Target, a DUF4136 domain-containing protein from Belliella: MMKSTVYSIFAASILLLSSCASSKFKTNGTDPSTITELSILEPVSYIHGINKGNQSELSDSLSFYSQVLWTDVIKQNQYRLPKISKLNIDDVHESSIIAQQTVEFLDMLAVSKNIQNVPVPPMVIAALDAEQSRYGLLSVHSGFTRRKGNYTGQILKSIGIGVLTMGMYYPVPSKSNSTLFIAIVDNQTSQPVFFKTSTLMDKEPLDPKVLNKQLDKLFKGYFW

Starting minibinder: QRLLTPAEYYEFLYEMARPIVEYLAEQNGIELSDEEFEEAIQKMAAYLAENYPAERRYRRLLQ

Structure prediction before any mutation:
Amino acid sequence: MMKSTVYSIFAASILLLSSCASSKFKTNGTDPSTITELSILEPVSYIHGINKGNQSELSDSLSFYSQVLWTDVIKQNQYRLPKISKLNIDDVHESSIIAQQTVEFLDMLAVSKNIQNVPVPPMVIAALDAEQSRYGLLSVHSGFTRRKGNYTGQILKSIGIGVLTMGMYYPVPSKSNSTLFIAIVDNQTSQPVFFKTSTLMDKEPLDPKVLNKQLDKLFKGYFW
Amino acid sequence: QRLLTPAEYYEFLYEMARPIVEYLAEQNGIELSDEEFEEAIQKMAAYLAENYPAERRYRRLLQ
């Protein structure tokens, strides 16, 4: 009985882990131990506020805060990452183009089976070359959070539906989410090296603890 | 386009920080007095200034 119960708990735990396992990262085969430095390009962030009328609105202030927070989370994890340096783009026009190219690049990586065939944006390569940096880290942070007030009505409705289904899982409207896309690129080969995403539903995109958990997941199996 | 003066740049950071502090107070269910709110905005603006690497880019937001 005890061995049978332990097997049942173990089997359930294994099944839960398997169903919750994130997709594997994508790589061109570069050995992570050979990556000794990472130049962090400014994150591209799109954080929306959802108001009491369920209208989604991009927030410049929250997106700016996201850029700062994600960079800070990476820096706080320096002890287990390659040497971190920040790559600054002071020109507004250049920064805007790099941000657009970064989003397009990460979208292409997400749908590509073999990431080594996806071209690295030329202006990213130029920025790395100007800093004499080999490896660059690109990030896109997308997410939303709800304004106070709209959530109360949706919670009451969701609770009622859940009771009718006898506690079975019922999709509760998401009050927030946090999605990170990251890639490492190699200036010497002009190739993508690494790509991974992390999405946490119903988590605040501007909570440092959430972002730190996502960083843990993003490099699991590569740098740690 | 021109560079912002230091005072104009500080005002930009202050105005960016205000909605962030409002968001954080709302998310944490914290009610701040006017004095506490002002202090929080000043602290957030300092945090943004210290940790944002491309400050000169925002000096060109005014025309």
């Amino acid at each position: 009985m005890m061995k049978s119960t332990v097997y049942s708990i173990f089997a359930a735990s294994i099944l839960l882990l398997s169903s919750c396992a994130s997709s594997k990262f994508k790589t061109n085969g570069t050995d992570p131990s050979t990556i000794t430095e990472l130049s962090i390009l400014e994150p591209v962030s799109y954080i929306h506020g959802i108001n009491k009328g369920n209208q989604s609105e991009l927030s410049d202030s929250l997106s700016f805060y996201s850029q700062v927070l994600w960079t800070d989370v990476i820096k706080q994890n320096q002890y287990r990452l390659p040497k971190i340096s920040k790559l600054n783009i002071d020109d507004v026009h250049e920064s805007s183009i790099i941000a657009q190219q970064t989003v397009e690049f990460l979208d292409m990586l997400a749908v590509s089976k073999n990431i080594q065939n996806v071209p690295v944006p030329p202006m990213v390569i130029a920025a790395l070359d100007a800093e004499q940096s080999r490896y660059g880290l690109l990030s896109v942070h997308s997410g939303f959070t709800r304004r106070k007030g709209n959530y109360t009505g949706q919670i009451l409705k969701s609770i009622g539906i859940g009771v009718l289904t006898m506690g079975m899982y019922y999709p509760v409207p998401s009050k927030s989410n946090s999605t990170l896309f990251i890639a490492i690129v190699d200036n010497q080969t002009s190739q993508p090296v690494f790509f991974k995403t992390s999405t946490l539903m119903d988590k605040e995109p501007l909570d440092p603890k959430v972002l730190n958990k996502q960083l843990d997941k993003l490099f699991k199996g590569y740098f740690w | 386009q021109r560079l912002l003066t230091p005072a104009e740049y500080y005002e930009f950071l202050y105005e960016m920080a205000r909605p962030i502090v409002e968001y954080l107070a709302e998310q944490n269910g914290i009610e701040l007095s006017d004095e506490e709110f002002e202090e929080a905005i000043q602290k957030m603006a300092a945090y943004l200034a210290e940790n944002y690497p491309a400050e000169r880019r925002y000096r060109r937001l005014l025309q």

Every structure and binding outcome here comes from computation, not measurement.

## Mutant 1

True or false: changing binder Pro19 to Leu and Gln27 to Tyr strengthens predicted binding?

Prediction: False; binding gets weaker. Leu19 keeps proline's contact with target Ser61, and Tyr27 stays against target Glu204 while also reaching Arg147. However, the binder shifts, and its Met16 loses a backbone hydrogen bond to target Ser61. The starting design is kept.

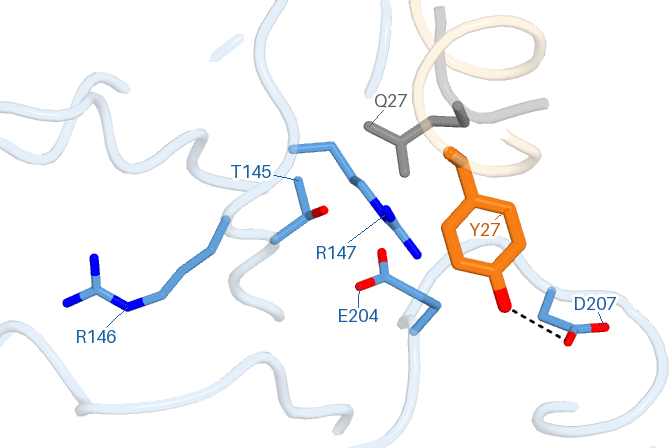
Binder Gln27 to Tyr, with the old side chain gray, the new one orange, and target residues including Arg147 and Glu204 blue. In every panel, a dashed line is a polar contact in that particular model; only those that persist from model to model count as bonds in the text.

## Mutant 2

What do binder Leu48 to Phe and Asn51 to Phe do to complex formation?

Prediction: Complex formation is favoured. On the binder's second helix, Phe48 keeps leucine's contacts with target Phe64 and Val68 and adds Tyr65. Asn51 only grazes the target, whereas Phe51 rests against Val68, Thr71 and Asp72 and makes a backbone hydrogen bond to Lys86. The rings probably cover this largely hydrophobic helix face more fully. Both mutations are carried forward.

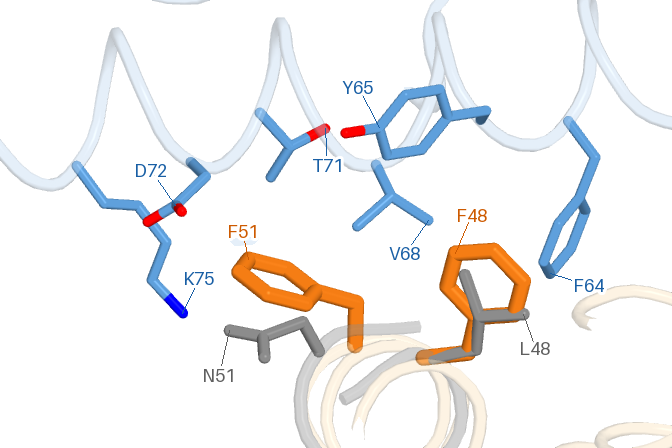
Binder Leu48 to Phe and Asn51 to Phe, with target Phe64, Tyr65, Val68, Thr71 and Asp72.

## Mutant 3

Do Glu26 to Asn and Tyr52 to Leu strengthen the binder's modelled hold on the target?

Prediction: No, it is weaker than in the best design so far. Neutral Asn26 loses glutamate's salt bridge to target Arg147. In the loop after the second helix, Leu52 still meets target Phe64 but lacks tyrosine's hydrogen bond to Glu42 and contact with Val68. Either mutation could be responsible, and neither is kept.

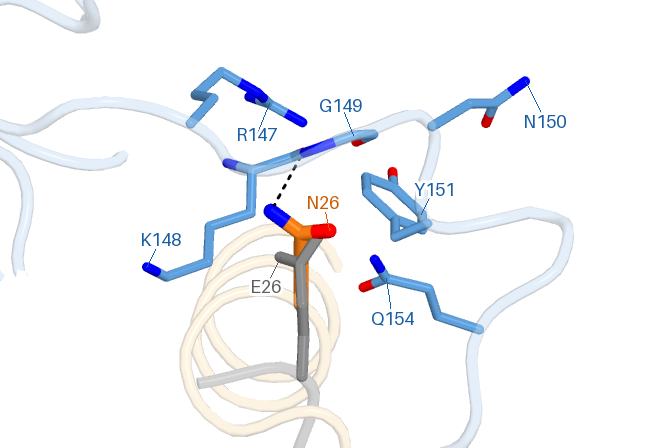
Binder Glu26 to Asn, with target Arg147, Lys148 and Tyr151.

## Mutant 4

True or false: binder Pro19 to Gln and Tyr23 to Asp improve computed binding?

Prediction: False; binding gets far weaker. Beforehand, Pro19 touches target Ser61, while Tyr23 lies against target Leu62, Thr145, Arg147 and Leu206 and hydrogen-bonds to Thr145 and Glu204. The mutant cannot be placed reliably, so its contacts are unknown. A short acid plausibly suits tyrosine's site poorly, though Gln19 may contribute. Both are dropped.

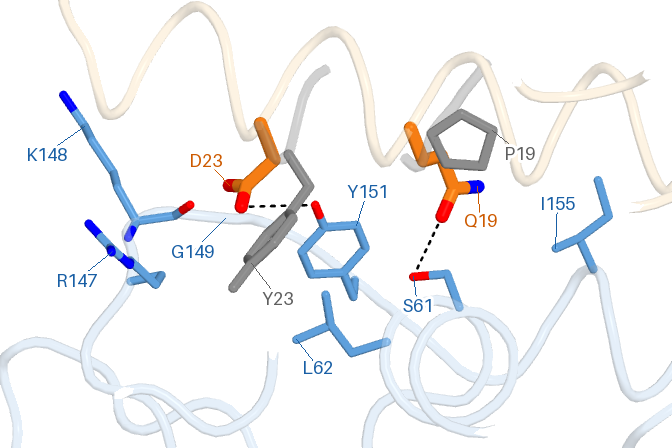
Binder Pro19 to Gln and Tyr23 to Asp, with target Ser61, Leu62 and Arg147.

## Mutant 5

How does complex formation respond to binder Met44 to Asp and Arg60 to Tyr?

Prediction: It is strongly disfavoured. Met44 sits against target Tyr65, while Arg60 only brushes the target's surface. No dependable arrangement emerges for the mutant. Putting a charge in methionine's hydrophobic site seems the likelier cause, but the mutations are not tested separately. Neither is retained.

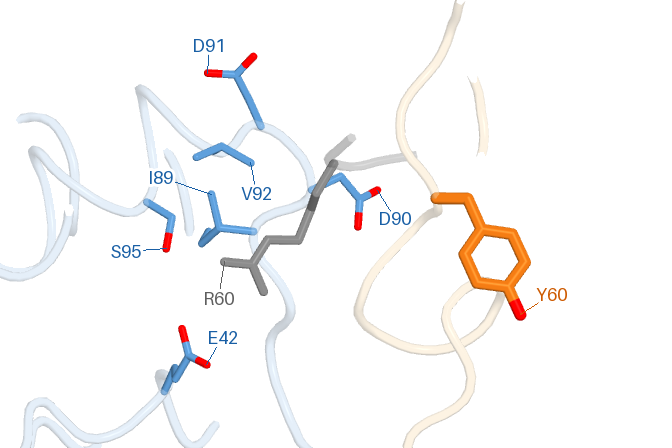
Binder Arg60 to Tyr, overlaid on the earlier design's pose, with target Glu42, Val92 and Ser95.

## Mutant 6

Does Tyr23 to Ile tighten the binder's predicted grip?

Prediction: No, binding gets weaker. Isoleucine still touches target Leu62 and Arg147, but it misses Leu206 and has no hydroxyl to bond with Thr145 and Glu204. The binder moves, and its Glu26 and Gln27 lose hydrogen bonds to the nearby target loop. Hydrophobicity alone appears insufficient here, and Tyr23 stays.

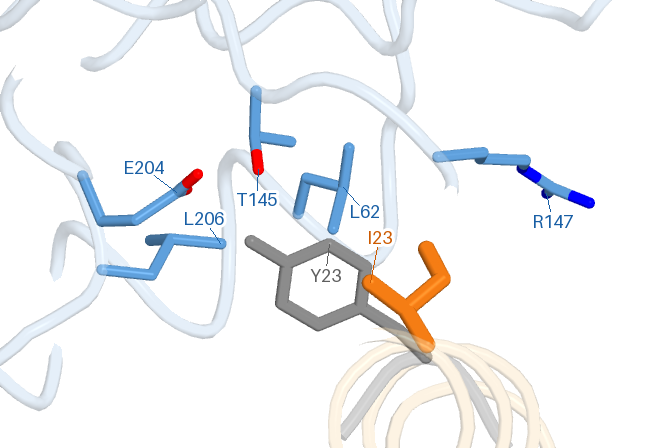
Binder Tyr23 to Ile, with target Leu62, Thr145, Arg147, Glu204 and Leu206.

## Mutant 7

True or false: binder Phe51 to Leu strengthens modelled binding?

Prediction: False; binding gets much weaker. Leucine keeps the contact with target Val68 but loses Thr71, Asp72 and the backbone hydrogen bond to Lys86. The binder also shifts, breaking the hydrogen bond from its Tyr23 to target Thr145. This single mutation suggests that the broad ring helps seat the whole binder. Phe51 remains.

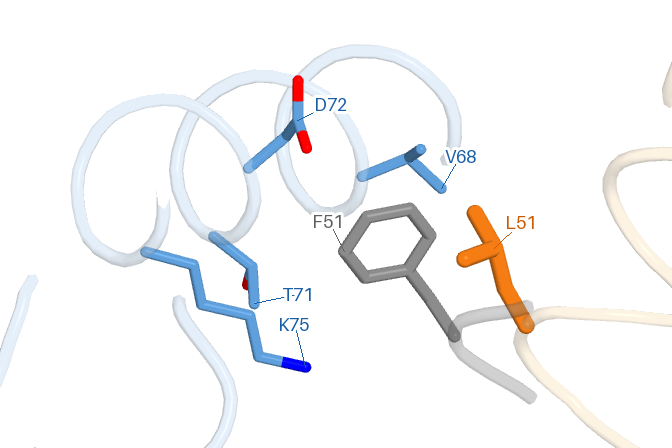
Binder Phe51 to Leu, with target Val68, Thr71, Asp72 and Lys75.

## Mutant 8

What effect does binder Tyr52 to Trp have on complex formation?

Prediction: Complex formation is disfavoured. Tryptophan touches target Glu42, Pro43 and Phe64, but gives up tyrosine's hydrogen bond to Glu42 and contact with Val68. Binder Arg56 also loses a salt bridge to target Asp90. A larger ring apparently cannot replace tyrosine's fit and hydroxyl, and Tyr52 is kept.

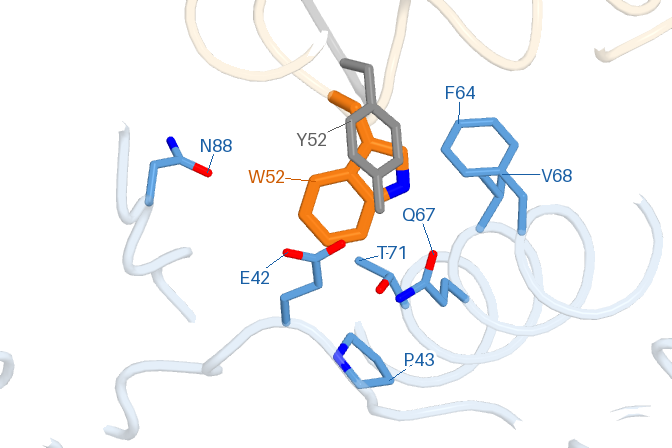
Binder Tyr52 to Trp, with target Glu42, Pro43, Phe64 and Val68.

## Mutant 9

Do Tyr23 to Glu and Glu26 to Tyr improve the binder's computed hold?

Prediction: No, binding gets far weaker. Of tyrosine's target partners, Glu23 retains only Leu62. Tyr26 lies against target Tyr151 and Gln154 but cannot form the salt bridge to Arg147. The binder shifts, and its Gln27 loses hydrogen bonds to the target backbone. Losing the ring at position 23 probably matters, though both mutations may contribute. Both are discarded.

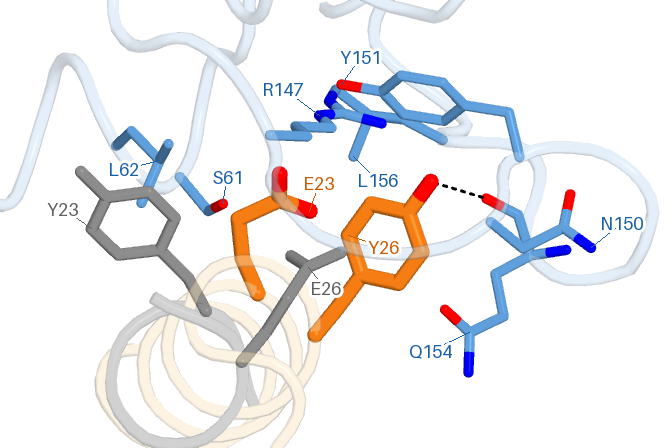
Binder Tyr23 to Glu and Glu26 to Tyr, with target Leu62, Arg147, Tyr151 and Gln154.

## Mutant 10

True or false: binder Ile20 to Val strengthens predicted binding?

Prediction: True, binding improves. On the first helix, valine touches target Ser61 and Tyr65 just as isoleucine does, and binder Phe12 now reaches target Phe64. The smaller side chain may let the helix settle more comfortably, although its own contacts do not explain the gain. Val20 joins Phe48 and Phe51 in the best design so far.

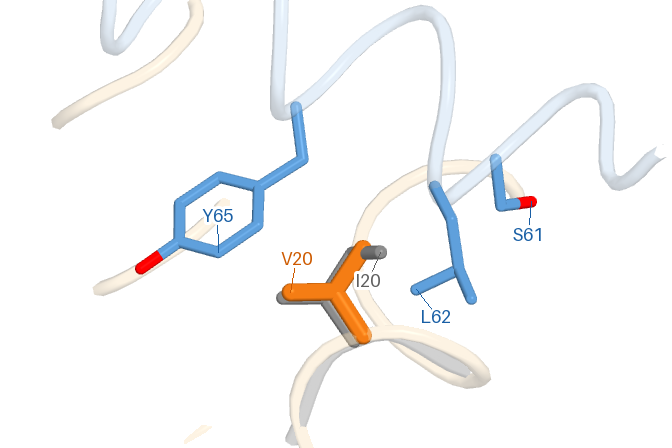
Binder Ile20 to Val, with target Ser61, Leu62 and Tyr65.

## Mutant 11

How do binder Tyr47 to Trp and Tyr52 to Gln affect complex formation?

Prediction: It is disfavoured. Trp47 gains contact with target Tyr65 but loses the hydrogen bond to Asp72. Gln52 preserves the hydrogen bond to target Glu42 and the contact with Phe64, yet no longer packs against Glu42 or Val68. Tyrosine's pairing of ring and hydroxyl may matter at either position. Both tyrosines stay.

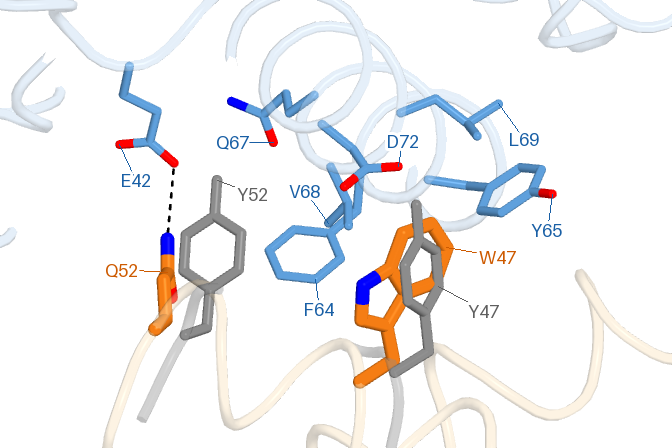
Binder Tyr47 to Trp and Tyr52 to Gln, with target Glu42, Phe64, Tyr65, Val68 and Asp72.

## Mutant 12

Does Arg56 to Ala strengthen the binder's expected hold?

Prediction: No, binding stays roughly where it was. In the best design so far, this loop arginine only skims target Asn88 and Asp90, and alanine makes no lasting contact. There seems to be little to lose here. The mutation is not carried forward.

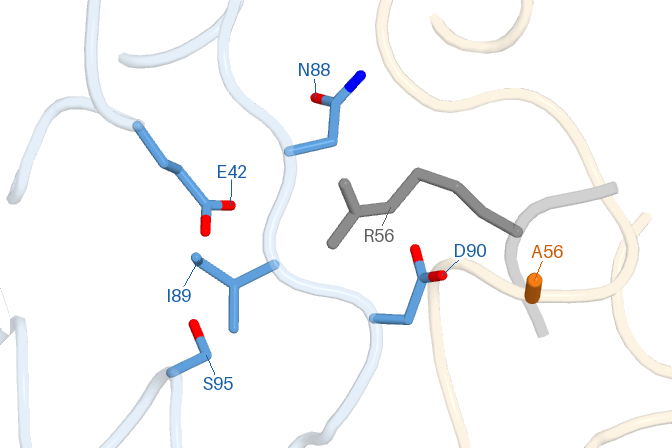
Binder Arg56 to Ala, with target Asn88 and Asp90.

## Mutant 13

True or false: binder Met16 to Asn and Glu26 to Asp improve modelled binding?

Prediction: False; binding is essentially unchanged. Asn16 keeps target Phe64 but loses Asp60 and the backbone hydrogen bond to Ser61. Asp26 trades glutamate's contacts along target Lys148 through Tyr151 for a salt bridge to Arg147, and the binder shifts. Gains and losses may cancel. Neither mutation is adopted.

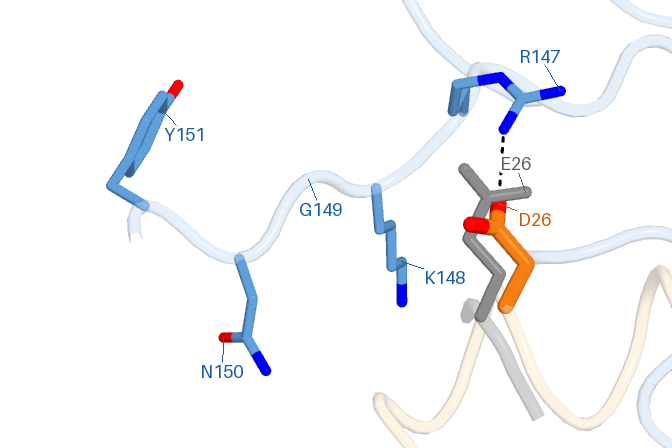
Binder Glu26 to Asp, with target Arg147 through Tyr151.

## Mutant 14

What happens to complex formation with binder Met16 to Asn and Ile41 to Val?

Prediction: It is largely unaffected. Asn16 loses methionine's contact with target Asp60, but touches Phe64 and hydrogen-bonds to Ser61. Neither isoleucine nor valine at binder position 41 contacts the target consistently. Position 16 appears to tolerate a smaller polar residue. The best design so far is unchanged.

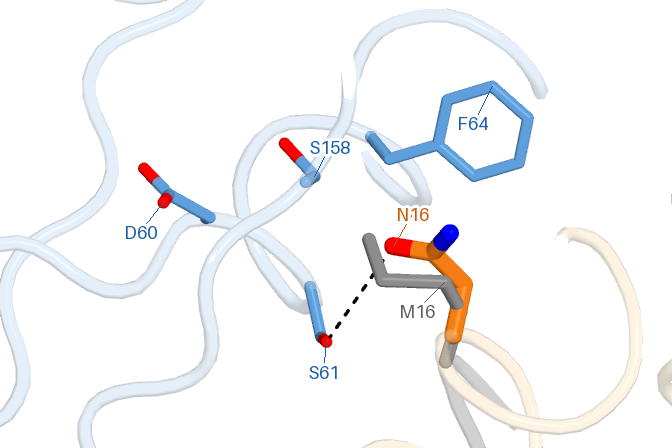
Binder Met16 to Asn, with target Asp60, Ser61 and Phe64.

## Mutant 15

Does Leu24 to Asp give the binder a firmer predicted hold?

Prediction: No, binding gets far weaker. Leu24, on the first helix, leans against target Tyr65, whereas aspartate finds no stable partner. The binder moves, and its Tyr23 and Glu26 lose hydrogen bonds to target Thr145 and Gly149, respectively. A short, charged side chain is probably costly beside this aromatic ring. Leu24 is retained.

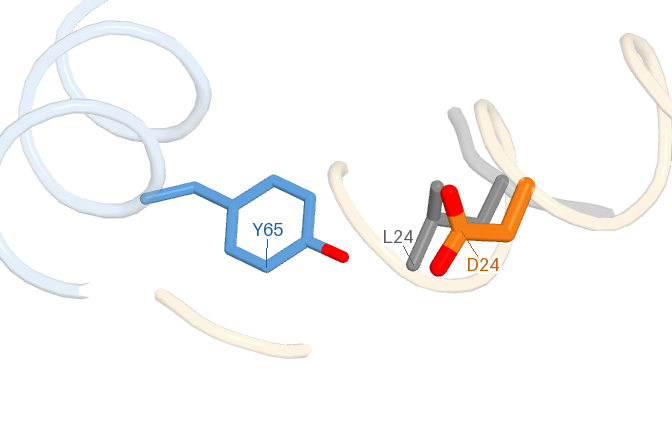
Binder Leu24 to Asp, with target Tyr65.

## What the target wants

The best design overall carries Ile20 to Val, Leu48 to Phe and Asn51 to Phe. It is predicted to bind far better than the start, with a confidently modelled interface.

Final sequence: QRLLTPAEYYEFLYEMARPVVEYLAEQNGIELSDEEFEEAIQKMAAYFAEFYPAERRYRRLLQ

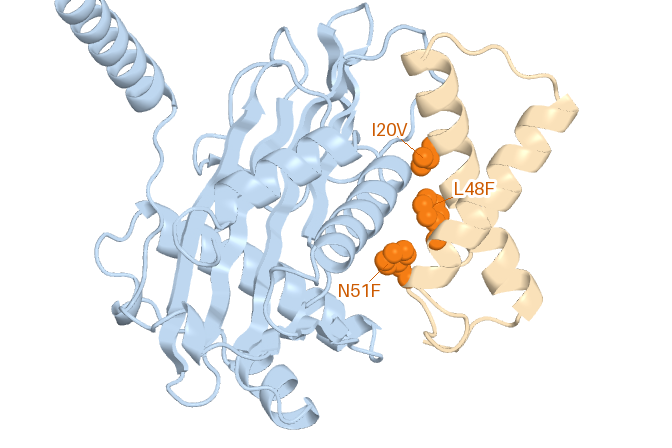
The final complex, with the target pale blue, the binder pale orange, and the changed binder side chains Val20, Phe48 and Phe51 as orange spheres.

The predictions favour hydrophobic cover over the target helix bearing Phe64, Tyr65 and Val68. The binder supplies it with a compact Val20, nonpolar Leu24 and Met44, and aromatic Tyr47, Phe48 and Phe51. Single mutations support Val20, Leu24 and Phe51, while evidence for the others comes only from paired changes.

On either side of that patch, they favour tyrosines that both pack and hydrogen-bond: binder Tyr23 toward target Thr145 and Glu204, and binder Tyr52 toward target Glu42. Polar residues at binder positions 26 and 27, probably with an acid at 26, suit the target loop around Arg147. Binder positions 16, 41 and 56 appear more forgiving.

The predictions argue against replacing Tyr23 or Tyr52, shrinking Phe51 to leucine, or placing acids where the binder meets hydrophobic target surface, most clearly at position 24 and probably also at 23 and 44.